# PqqD and a nanobody: the interface, residue by residue

## The surface being covered

The binder covers a mostly nonpolar face of PqqD, the pyrroloquinoline quinone biosynthesis protein. Strands and their connecting loops supply greasy side chains and exposed backbone, a helix lies along one side, and a few acidic residues sit among them. The binder is a nanobody (VHH), which reaches this face mainly through its three loops, the CDRs. Everything below, structures and outcomes alike, comes from a computer model's predictions; no assay has tested any of it.

Target, PqqD: MEELNTRLAQCYKKDDQLVSREIAGELILVPIRAHANELDSIFTLNETGAWIWEQLDGEKSLAEICSGLVSEFEVNTETAEQDLLEIIQNLEAIQAVVKV

Starting nanobody: QVQLVESGGGLVQTGGSLRLSCAASGRTDGLFAVGWFRQAPGKEREFVSSILLRSDITFYANSVKGRFTISRDNAKNTVYLQMNSLKAEDTAVYYCAATRRPLVSVFRPEDYDYWGQGTQVTVSS

Modelled complex:
Amino acid sequence: MEELNTRLAQCYKKDDQLVSREIAGELILVPIRAHANELDSIFTLNETGAWIWEQLDGEKSLAEICSGLVSEFEVNTETAEQDLLEIIQNLEAIQAVVKV
Amino acid sequence: QVQLVESGGGLVQTGGSLRLSCAASGRTDGLFAVGWFRQAPGKEREFVSSILLRSDITFYANSVKGRFTISRDNAKNTVYLQMNSLKAEDTAVYYCAATRRPLVSVFRPEDYDYWGQGTQVTVSS
Repeated sequence: MEELNTRLAQCYKKDDQLVSREIAGELILVPIRAHANELDSIFTLNETGAWIWEQLDGEKSLAEICSGLVSEFEVNTETAEQDLLEIIQNLEAIQAVVKV
Repeated sequence: QVQLVESGGGLVQTGGSLRLSCAASGRTDGLFAVGWFRQAPGKEREFVSSILLRSDITFYANSVKGRFTISRDNAKNTVYLQMNSLKAEDTAVYYCAATRRPLVSVFRPEDYDYWGQGTQVTVSS
């Protein structure tokens, strides 16, 4: 059984080892240890991903972020949950976020 | 479903120029980024350039910076790669790729879900 409610109760915070730059609602993420022009260390987030990134404060649960995503982007709950969990998994994989 | 078609490849002498086009069709709404990759015989695909479709932020591989320019015409759903000062090392099949993924590593072909068939660029010395 996938424990969706358990996953959504989790809180995440941004890793302090990245810098971000926001332009037109999108983000560029660069690890501090990487050179500025080192393309293998540059990640981009679209408007939805950038919004999620800004919510990751170590205090909001994924459930709370999902509710905000539904209202902010007018998407259904199932789509919001799938997209949120995918983004969190991918951010964890690049060590951009940590579970609190 | 998105279909990408590259054009503009060909044979050119060292120092010459070519302009590649990538025309997108089908369900193009929601595309986040378009990139150009290239593959020389016996080598893996490598990143050349990309553009974020909302912000127009561009990225370039160090090997092409200053020589290649990526741009787009949103009304035609077309992205261009202007290639100047071409070198023999630029010889490759050039691929256009696109993604809707909310998080993309700029250089990684694996983060792009839609690919064209490629166009050959040959730079003779």

Numbering simply counts along each chain, not by an antibody scheme. On the target, I23, E26, I28, F43, T44 and L45 lie in strands, L39, D40, I42 and N46 in loops, and I87 and L91 in a helix.

In the starting model, the binder's F32 in CDR1 covers E26, T44, L45 and N46. From CDR2, L52 and F59 pack on T44, I57 sits on I23 and I28, S55 hydrogen-bonds to E26, and R54 forms a salt bridge with E47. In CDR3, P102 packs on I87, and L103 reaches L45, N90, L91 and I94. The backbones of P102 and V104 pair with those of N46 and T44, while S105 meets F43 and F107 meets L39 and D40. Framework residue F47 also touches L39.

Each step below edits the reference, meaning the best design so far.

## CDR2 and the CDR3 strand contacts

Step 1 makes S55D+R101E. Computed binding goes down sharply, and the reference is unchanged. In the reference, the binder's S55 hydrogen-bonds to the target's E26, while R101 only grazes N46. With both edits the model cannot place the binder reliably, so no new contacts can be read. One likely problem is that D55 would bring a negative charge up to acidic E26.

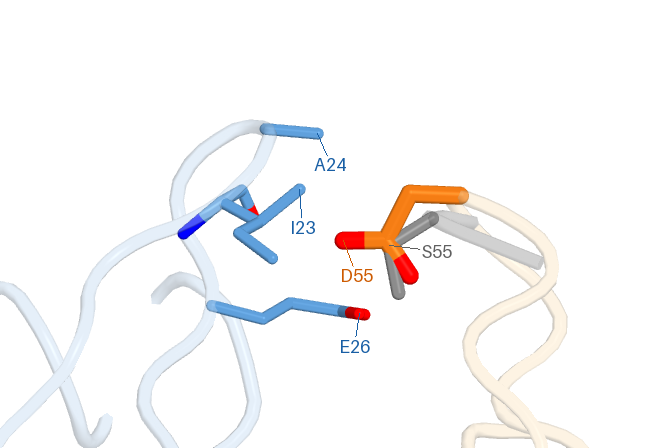
S55D, in orange, laid onto the earlier design's pose over the old gray side chain, with the target's I23, A24 and E26 in blue. Here and below, any dashes link polar atoms that lie close in one sampled model; the discussion ignores those that don't recur across predictions.

Step 2 tries V104K+V106I. The pair is predicted to be very harmful and is not kept. V104 holds T44 through its backbone, and V106 lightly touches I42 and T44. Neither contact can be followed in the variant, whose pose is unreliable. A long, charged lysine may fit poorly where a small nonpolar valine sat, but the two edits are not separated.

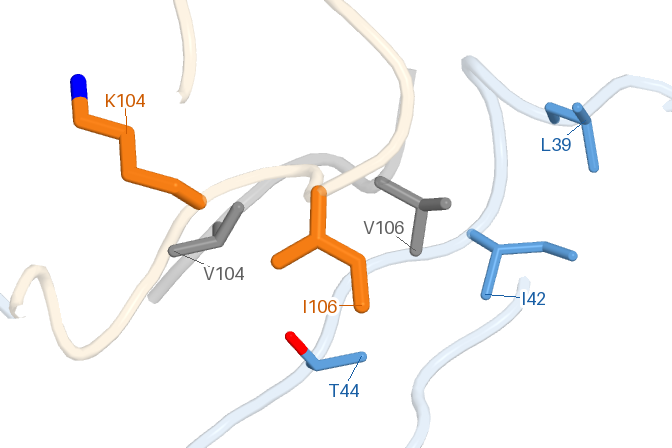
V104K and V106I near the target's L39, I42 and T44.

Step 3 combines L52G+I57L+V104I. Computed binding goes down, less drastically than in the steps above, and none of the three is carried forward. G52 has no lasting contact with the target, where L52 packed on T44. L57 still covers I23 and I28, and I104 keeps its backbone pairing with T44 but loses a second backbone hydrogen bond to that residue. F59 gains I42. The missing side chain at 52 may be part of the cost, though three edits changed together.

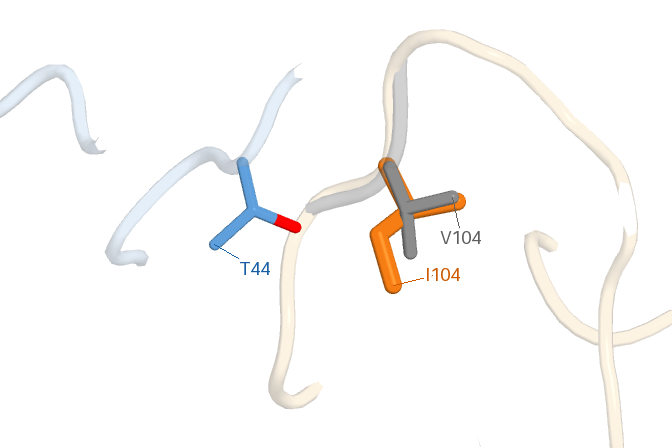
V104I beside the target's T44.

Step 4 is L52Q+F107D. Computed binding goes up, and both edits join the reference. Q52 still packs on T44 and adds a hydrogen bond to E26, something the nonpolar leucine could not offer. D107 stays against L39 but gives up F107's contact with D40. Nearby, F59 now reaches L39 and I42 as well as T44. The polar partner for E26 is a plausible benefit, but the gain belongs to the pair.

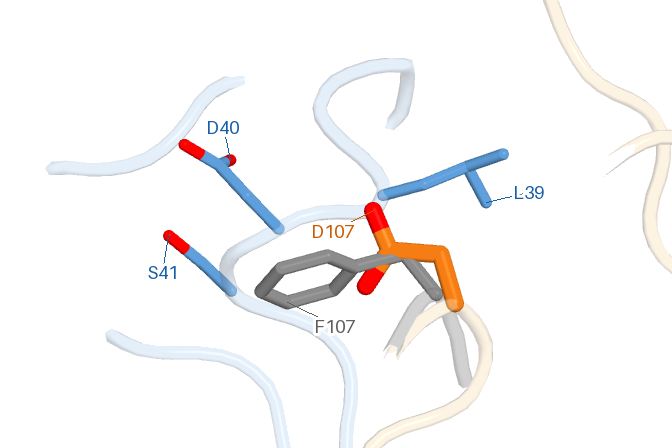
F107D near the target's L39, D40 and S41.

## S55, L103 and the aromatic residue of CDR1

Step 5 changes S55L+L103Y. The result is a large predicted loss, so S55 and L103 remain. S55 is still bonded to E26, and L103 sits among L45, N90 and L91. The model gives no trustworthy placement for the new side chains. Leucine cannot replace serine's hydrogen bond, which may contribute; the effect of Y103 cannot be told apart from it.

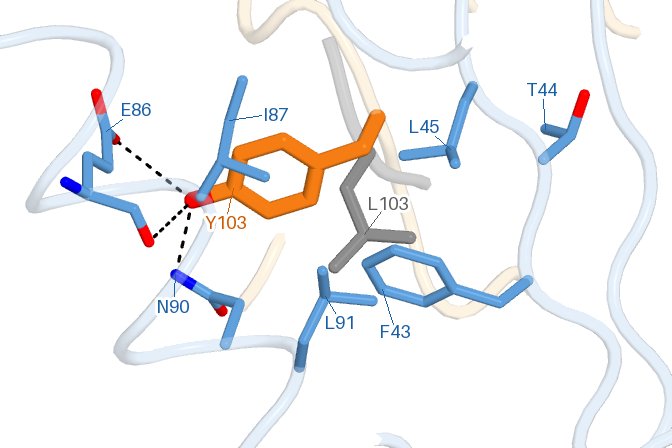
L103Y among the target's F43, T44, L45, E86, I87, N90 and L91.

Step 6 returns to the same two positions with S55K+L103V. Again the edits are predicted to be very harmful, and the reference stands. The bond from S55 to E26 and the packing of L103 on L45, N90 and L91 are the contacts at stake, and the variant's pose is too uncertain to show their replacements. Charge alone would favor lysine near E26, so it does not explain this result. Valine is smaller than leucine and may fill the space less well.

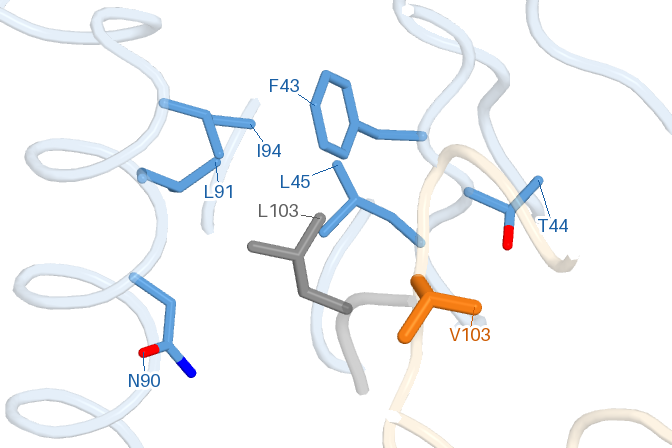
L103V laid onto the earlier design's pose, near the target's F43, T44, L45, N90, L91 and I94.

Step 7 introduces F32M+R54I+I57Q. Computed binding falls steeply, and all three are dropped. Three contact groups are disturbed: F32 over E26, T44, L45 and N46; R54 with its salt bridge to E47, a hydrogen bond to the backbone of A24 and packing on E26; and I57 on I23 and I28. The model does not settle on a pose that shows what follows. Polar Q57 is probably a poor match for two isoleucines, but the trio does not isolate it.

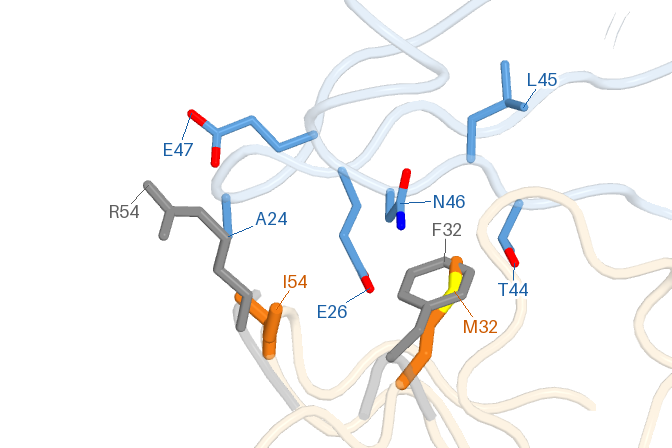
F32M and R54I near the target's A24, E26, T44, L45, N46 and E47.

## The L39–I42 patch and the two ends of the CDR3 contact

Step 8 pairs F59M+D107A. The change is predicted to be harmful, and the reference keeps F59 and D107. M59 touches only I42, whereas F59 covers L39, I42 and T44. A107 still rests on L39. Elsewhere, R54 loses its contacts with A24 and E26, V104 loses a backbone hydrogen bond to T44, and L103 gains F43. Methionine has no aromatic ring, which may be why it covers less of this patch.

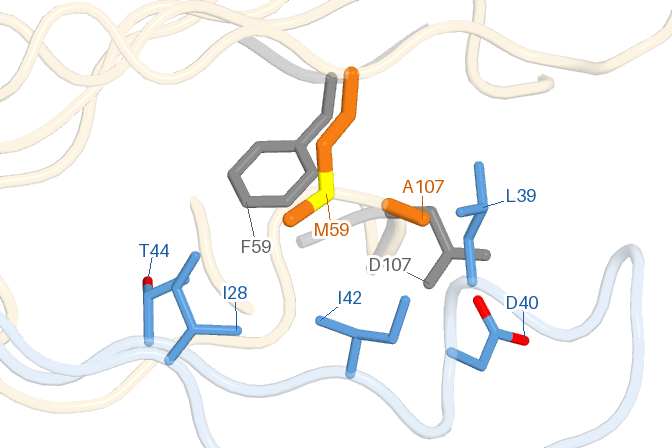
F59M and D107A near the target's I28, L39, D40, I42 and T44.

Step 9 brings in R54S+F59W+P102L. Computed binding goes up, and all three edits are carried forward. S54 gives up the salt bridge with E47 and merely brushes E26. W59 holds L39, I42 and T44 and extends to I28, while I57 keeps only I23. L102 retains the backbone pairing with N46 and, beyond I87, now packs on N46, T48, G49 and D83. D107 also gains D40. The larger nonpolar side chains at 59 and 102 probably help by covering more surface, though their shares are unknown.

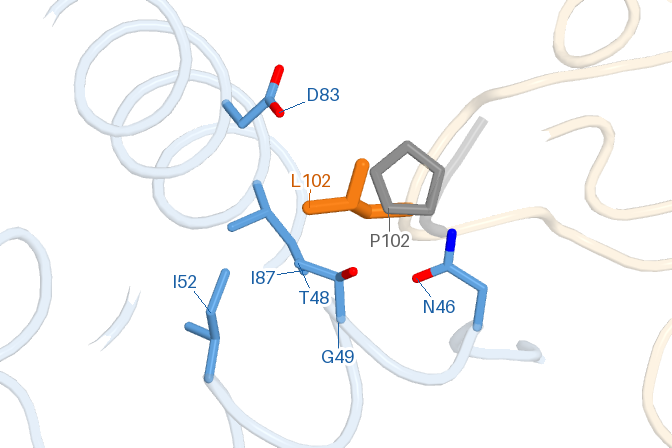
P102L near the target's N46, T48, G49, I52, D83 and I87.

Step 10 applies S105K+D107G. Computed binding goes up, and K105 and G107 enter the reference. S105 packs only on F43; K105 keeps that contact, packs on D40 and hydrogen-bonds to its backbone. D107 had touched L39 and D40 and bonded to the backbone of D40, whereas G107 makes no steady contact. A positive lysine suits the neighborhood of acidic D40, a likely part of the gain, but the edits were tested only together.

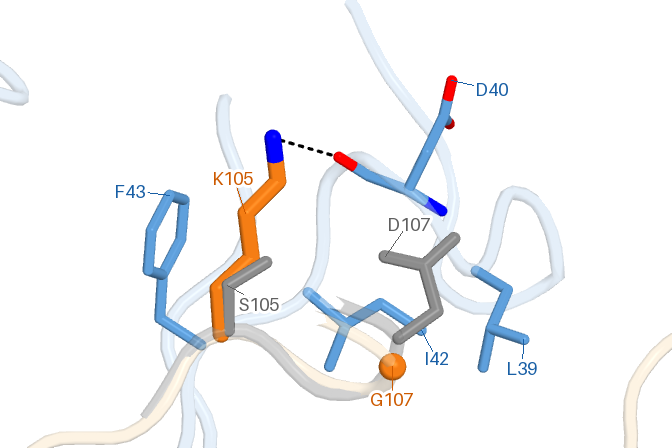
S105K and D107G near the target's L39, D40, I42 and F43.

## Loop cores and loop edges

Step 11 tests F32Y+S55P+L103M. Computed binding drops a long way, and the reference is kept. This time the contacts remain readable. Y32 hydrogen-bonds to T44 and to the backbone of L45, still packs on T44, L45 and N46, but leaves E26. P55 packs on A24 and E26 without serine's hydrogen bond. M103 covers L45, I87 and L91 and adds F43 and N90. So much contact survives that the contacts do not explain the size of the loss, nor which edit causes it.

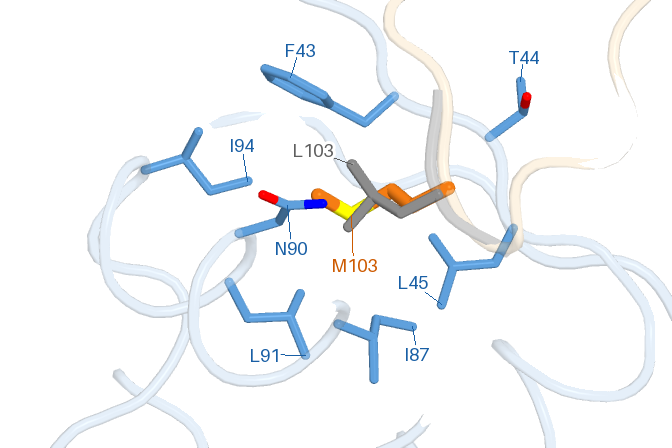
L103M among the target's F43, T44, L45, I87, N90, L91 and I94.

Step 12 substitutes R101Q+V106Q. The pair is predicted to be harmful, so neither is retained. Q101 grazes N46 just as R101 did. Q106 keeps V106's packing on L39 and I42 and its backbone pairing with I42, and even adds a hydrogen bond to T44. Meanwhile, V104 loses its own backbone hydrogen bond to T44. A polar side chain against L39 and I42 may be a poorer match than valine, despite the added bond.

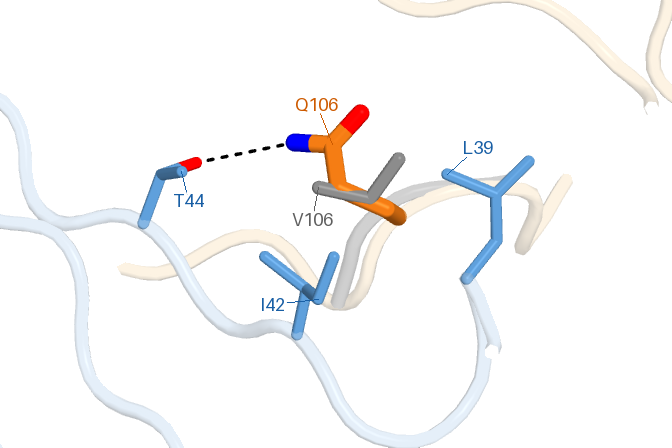
V106Q near the target's L39, I42 and T44.

Step 13 puts in S54R+R100S. The edits are predicted to be harmless, leaving computed binding about level, and the reference retains S54 and R100. R54 again forms a salt bridge with E47, packs on E26 and E47, and hydrogen-bonds to the backbone of A24. S55 also gains I23. At the other site, S100 skims N46 much as R100 did. The contacts do not show why these additions bring no gain.

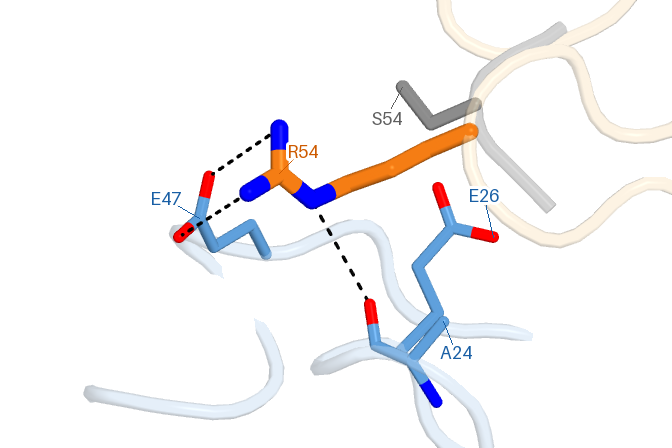
S54R near the target's A24, E26 and E47.

## The center of CDR3 and its neighbors

Step 14 swaps R101Y+L103R. Computed binding goes down sharply, and the reference is unchanged. R101 has little contact to lose, only a light touch on N46, but L103 packs on L45, I87 and L91. The variant has no dependable pose. Placing a charged arginine among those nonpolar residues is a likely difficulty, although Y101 changed with it.

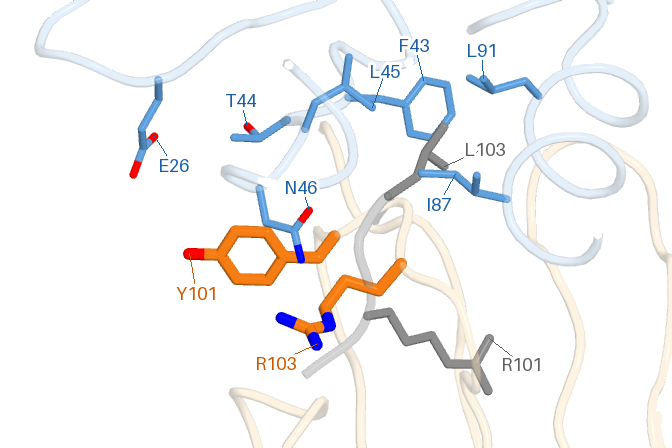
L103R and R101Y near the target's E26, F43, T44, L45, N46, I87 and L91.

Step 15 sets F32I+V104G. This pair is predicted to be very harmful and is set aside. F32 spans E26, T44, L45 and N46, and V104 bonds to T44 through its backbone, once to the target's backbone and once to its side chain. The model is unsure where the altered binder sits. Isoleucine is smaller than phenylalanine and lacks its ring, so it may cover less, but the part played by G104 is not separated.

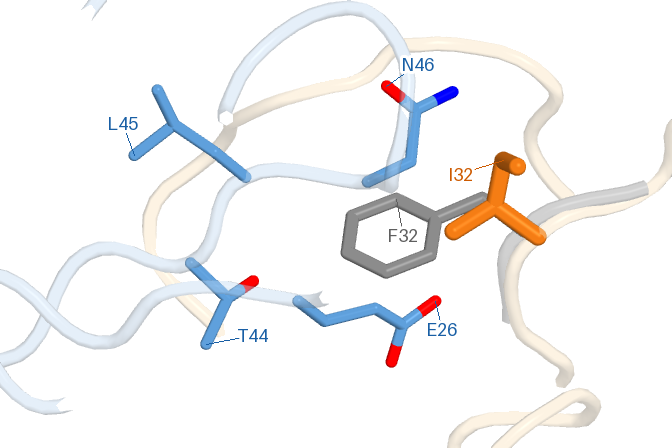
F32I laid onto the earlier design's pose, near the target's E26, T44, L45 and N46.

Step 16 joins R101Y+L102G+L103K. Computed binding again goes down by a large margin, and none of the edits is kept. L102 had covered N46, T48, G49, D83 and I87, with L103 beside it on L45, I87 and L91. No reliable new contacts can be assigned. G102 has no side chain to cover that surface, which probably hurts, but K103 and Y101 may matter too.

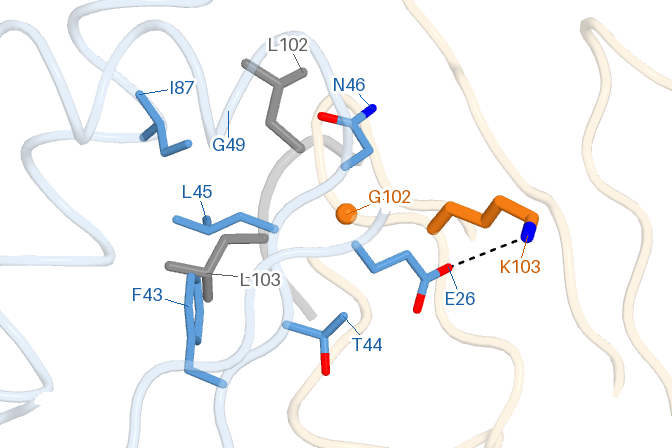
L102G and L103K near the target's E26, F43, T44, L45, N46, G49 and I87.

## The complete design

The best design overall is the reference set at step 10. It differs from the start by L52Q, R54S, F59W, P102L, S105K and F107G, and its computed binding is far above that of the starting nanobody. The model is confident about its predicted interface.

Final nanobody: QVQLVESGGGLVQTGGSLRLSCAASGRTDGLFAVGWFRQAPGKEREFVSSIQLSSDITWYANSVKGRFTISRDNAKNTVYLQMNSLKAEDTAVYYCAATRRLLVKVGRPEDYDYWGQGTQVTVSS

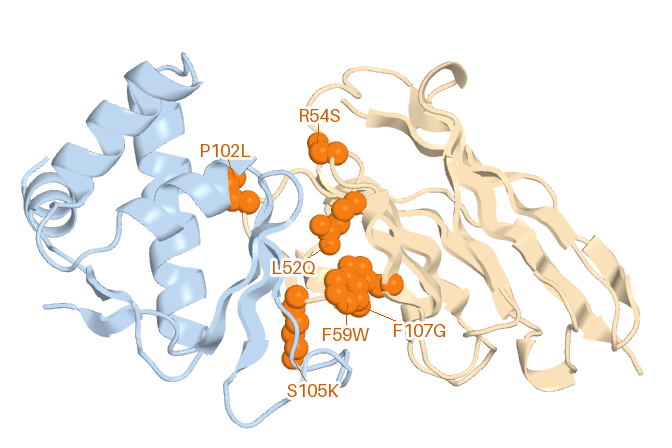
The whole final complex, with the target in pale blue, the binder in pale orange and the side chains that differ from the start as orange spheres.

## What this surface wants from a binder

The predictions favor a broad nonpolar contact with polar groups placed at its acidic spots. On the binder, position 59 does best with a large aromatic: tryptophan arrives in a helpful set and spans I28, L39, I42 and T44, while methionine covers less in a harmful pair. Leucine at 102 covers the ground around I87, and its replacement by glycine belongs to a very harmful set. At 103, leucine is the safest choice: tyrosine, valine, methionine, arginine and lysine all appear in sharply worse combinations, though never alone.

F32 also looks worth keeping, since methionine, tyrosine and isoleucine each accompany a large predicted loss. The same caution applies to S55, which bonds to E26; aspartate, leucine, lysine and proline all fare badly in company. At 57, a nonpolar side chain fits I23 and I28. Valine at 104 and 106 supports the backbone pairing with T44 and I42, and no replacement tried at either position improves the prediction.

Polar groups seem to earn their place at the edges: glutamine at 52 facing E26, and lysine at 105 facing D40, each from a helpful pair. A salt bridge to E47 from position 54 appears dispensable in the final setting, and position 107 needs no side chain contact once K105 is present. The main things to avoid are charge in the pocket around L103, lost side chain bulk at 102, and negative charge beside E26. Because nearly every lesson comes from edits made together, single changes at these positions would be the clearest next comparison.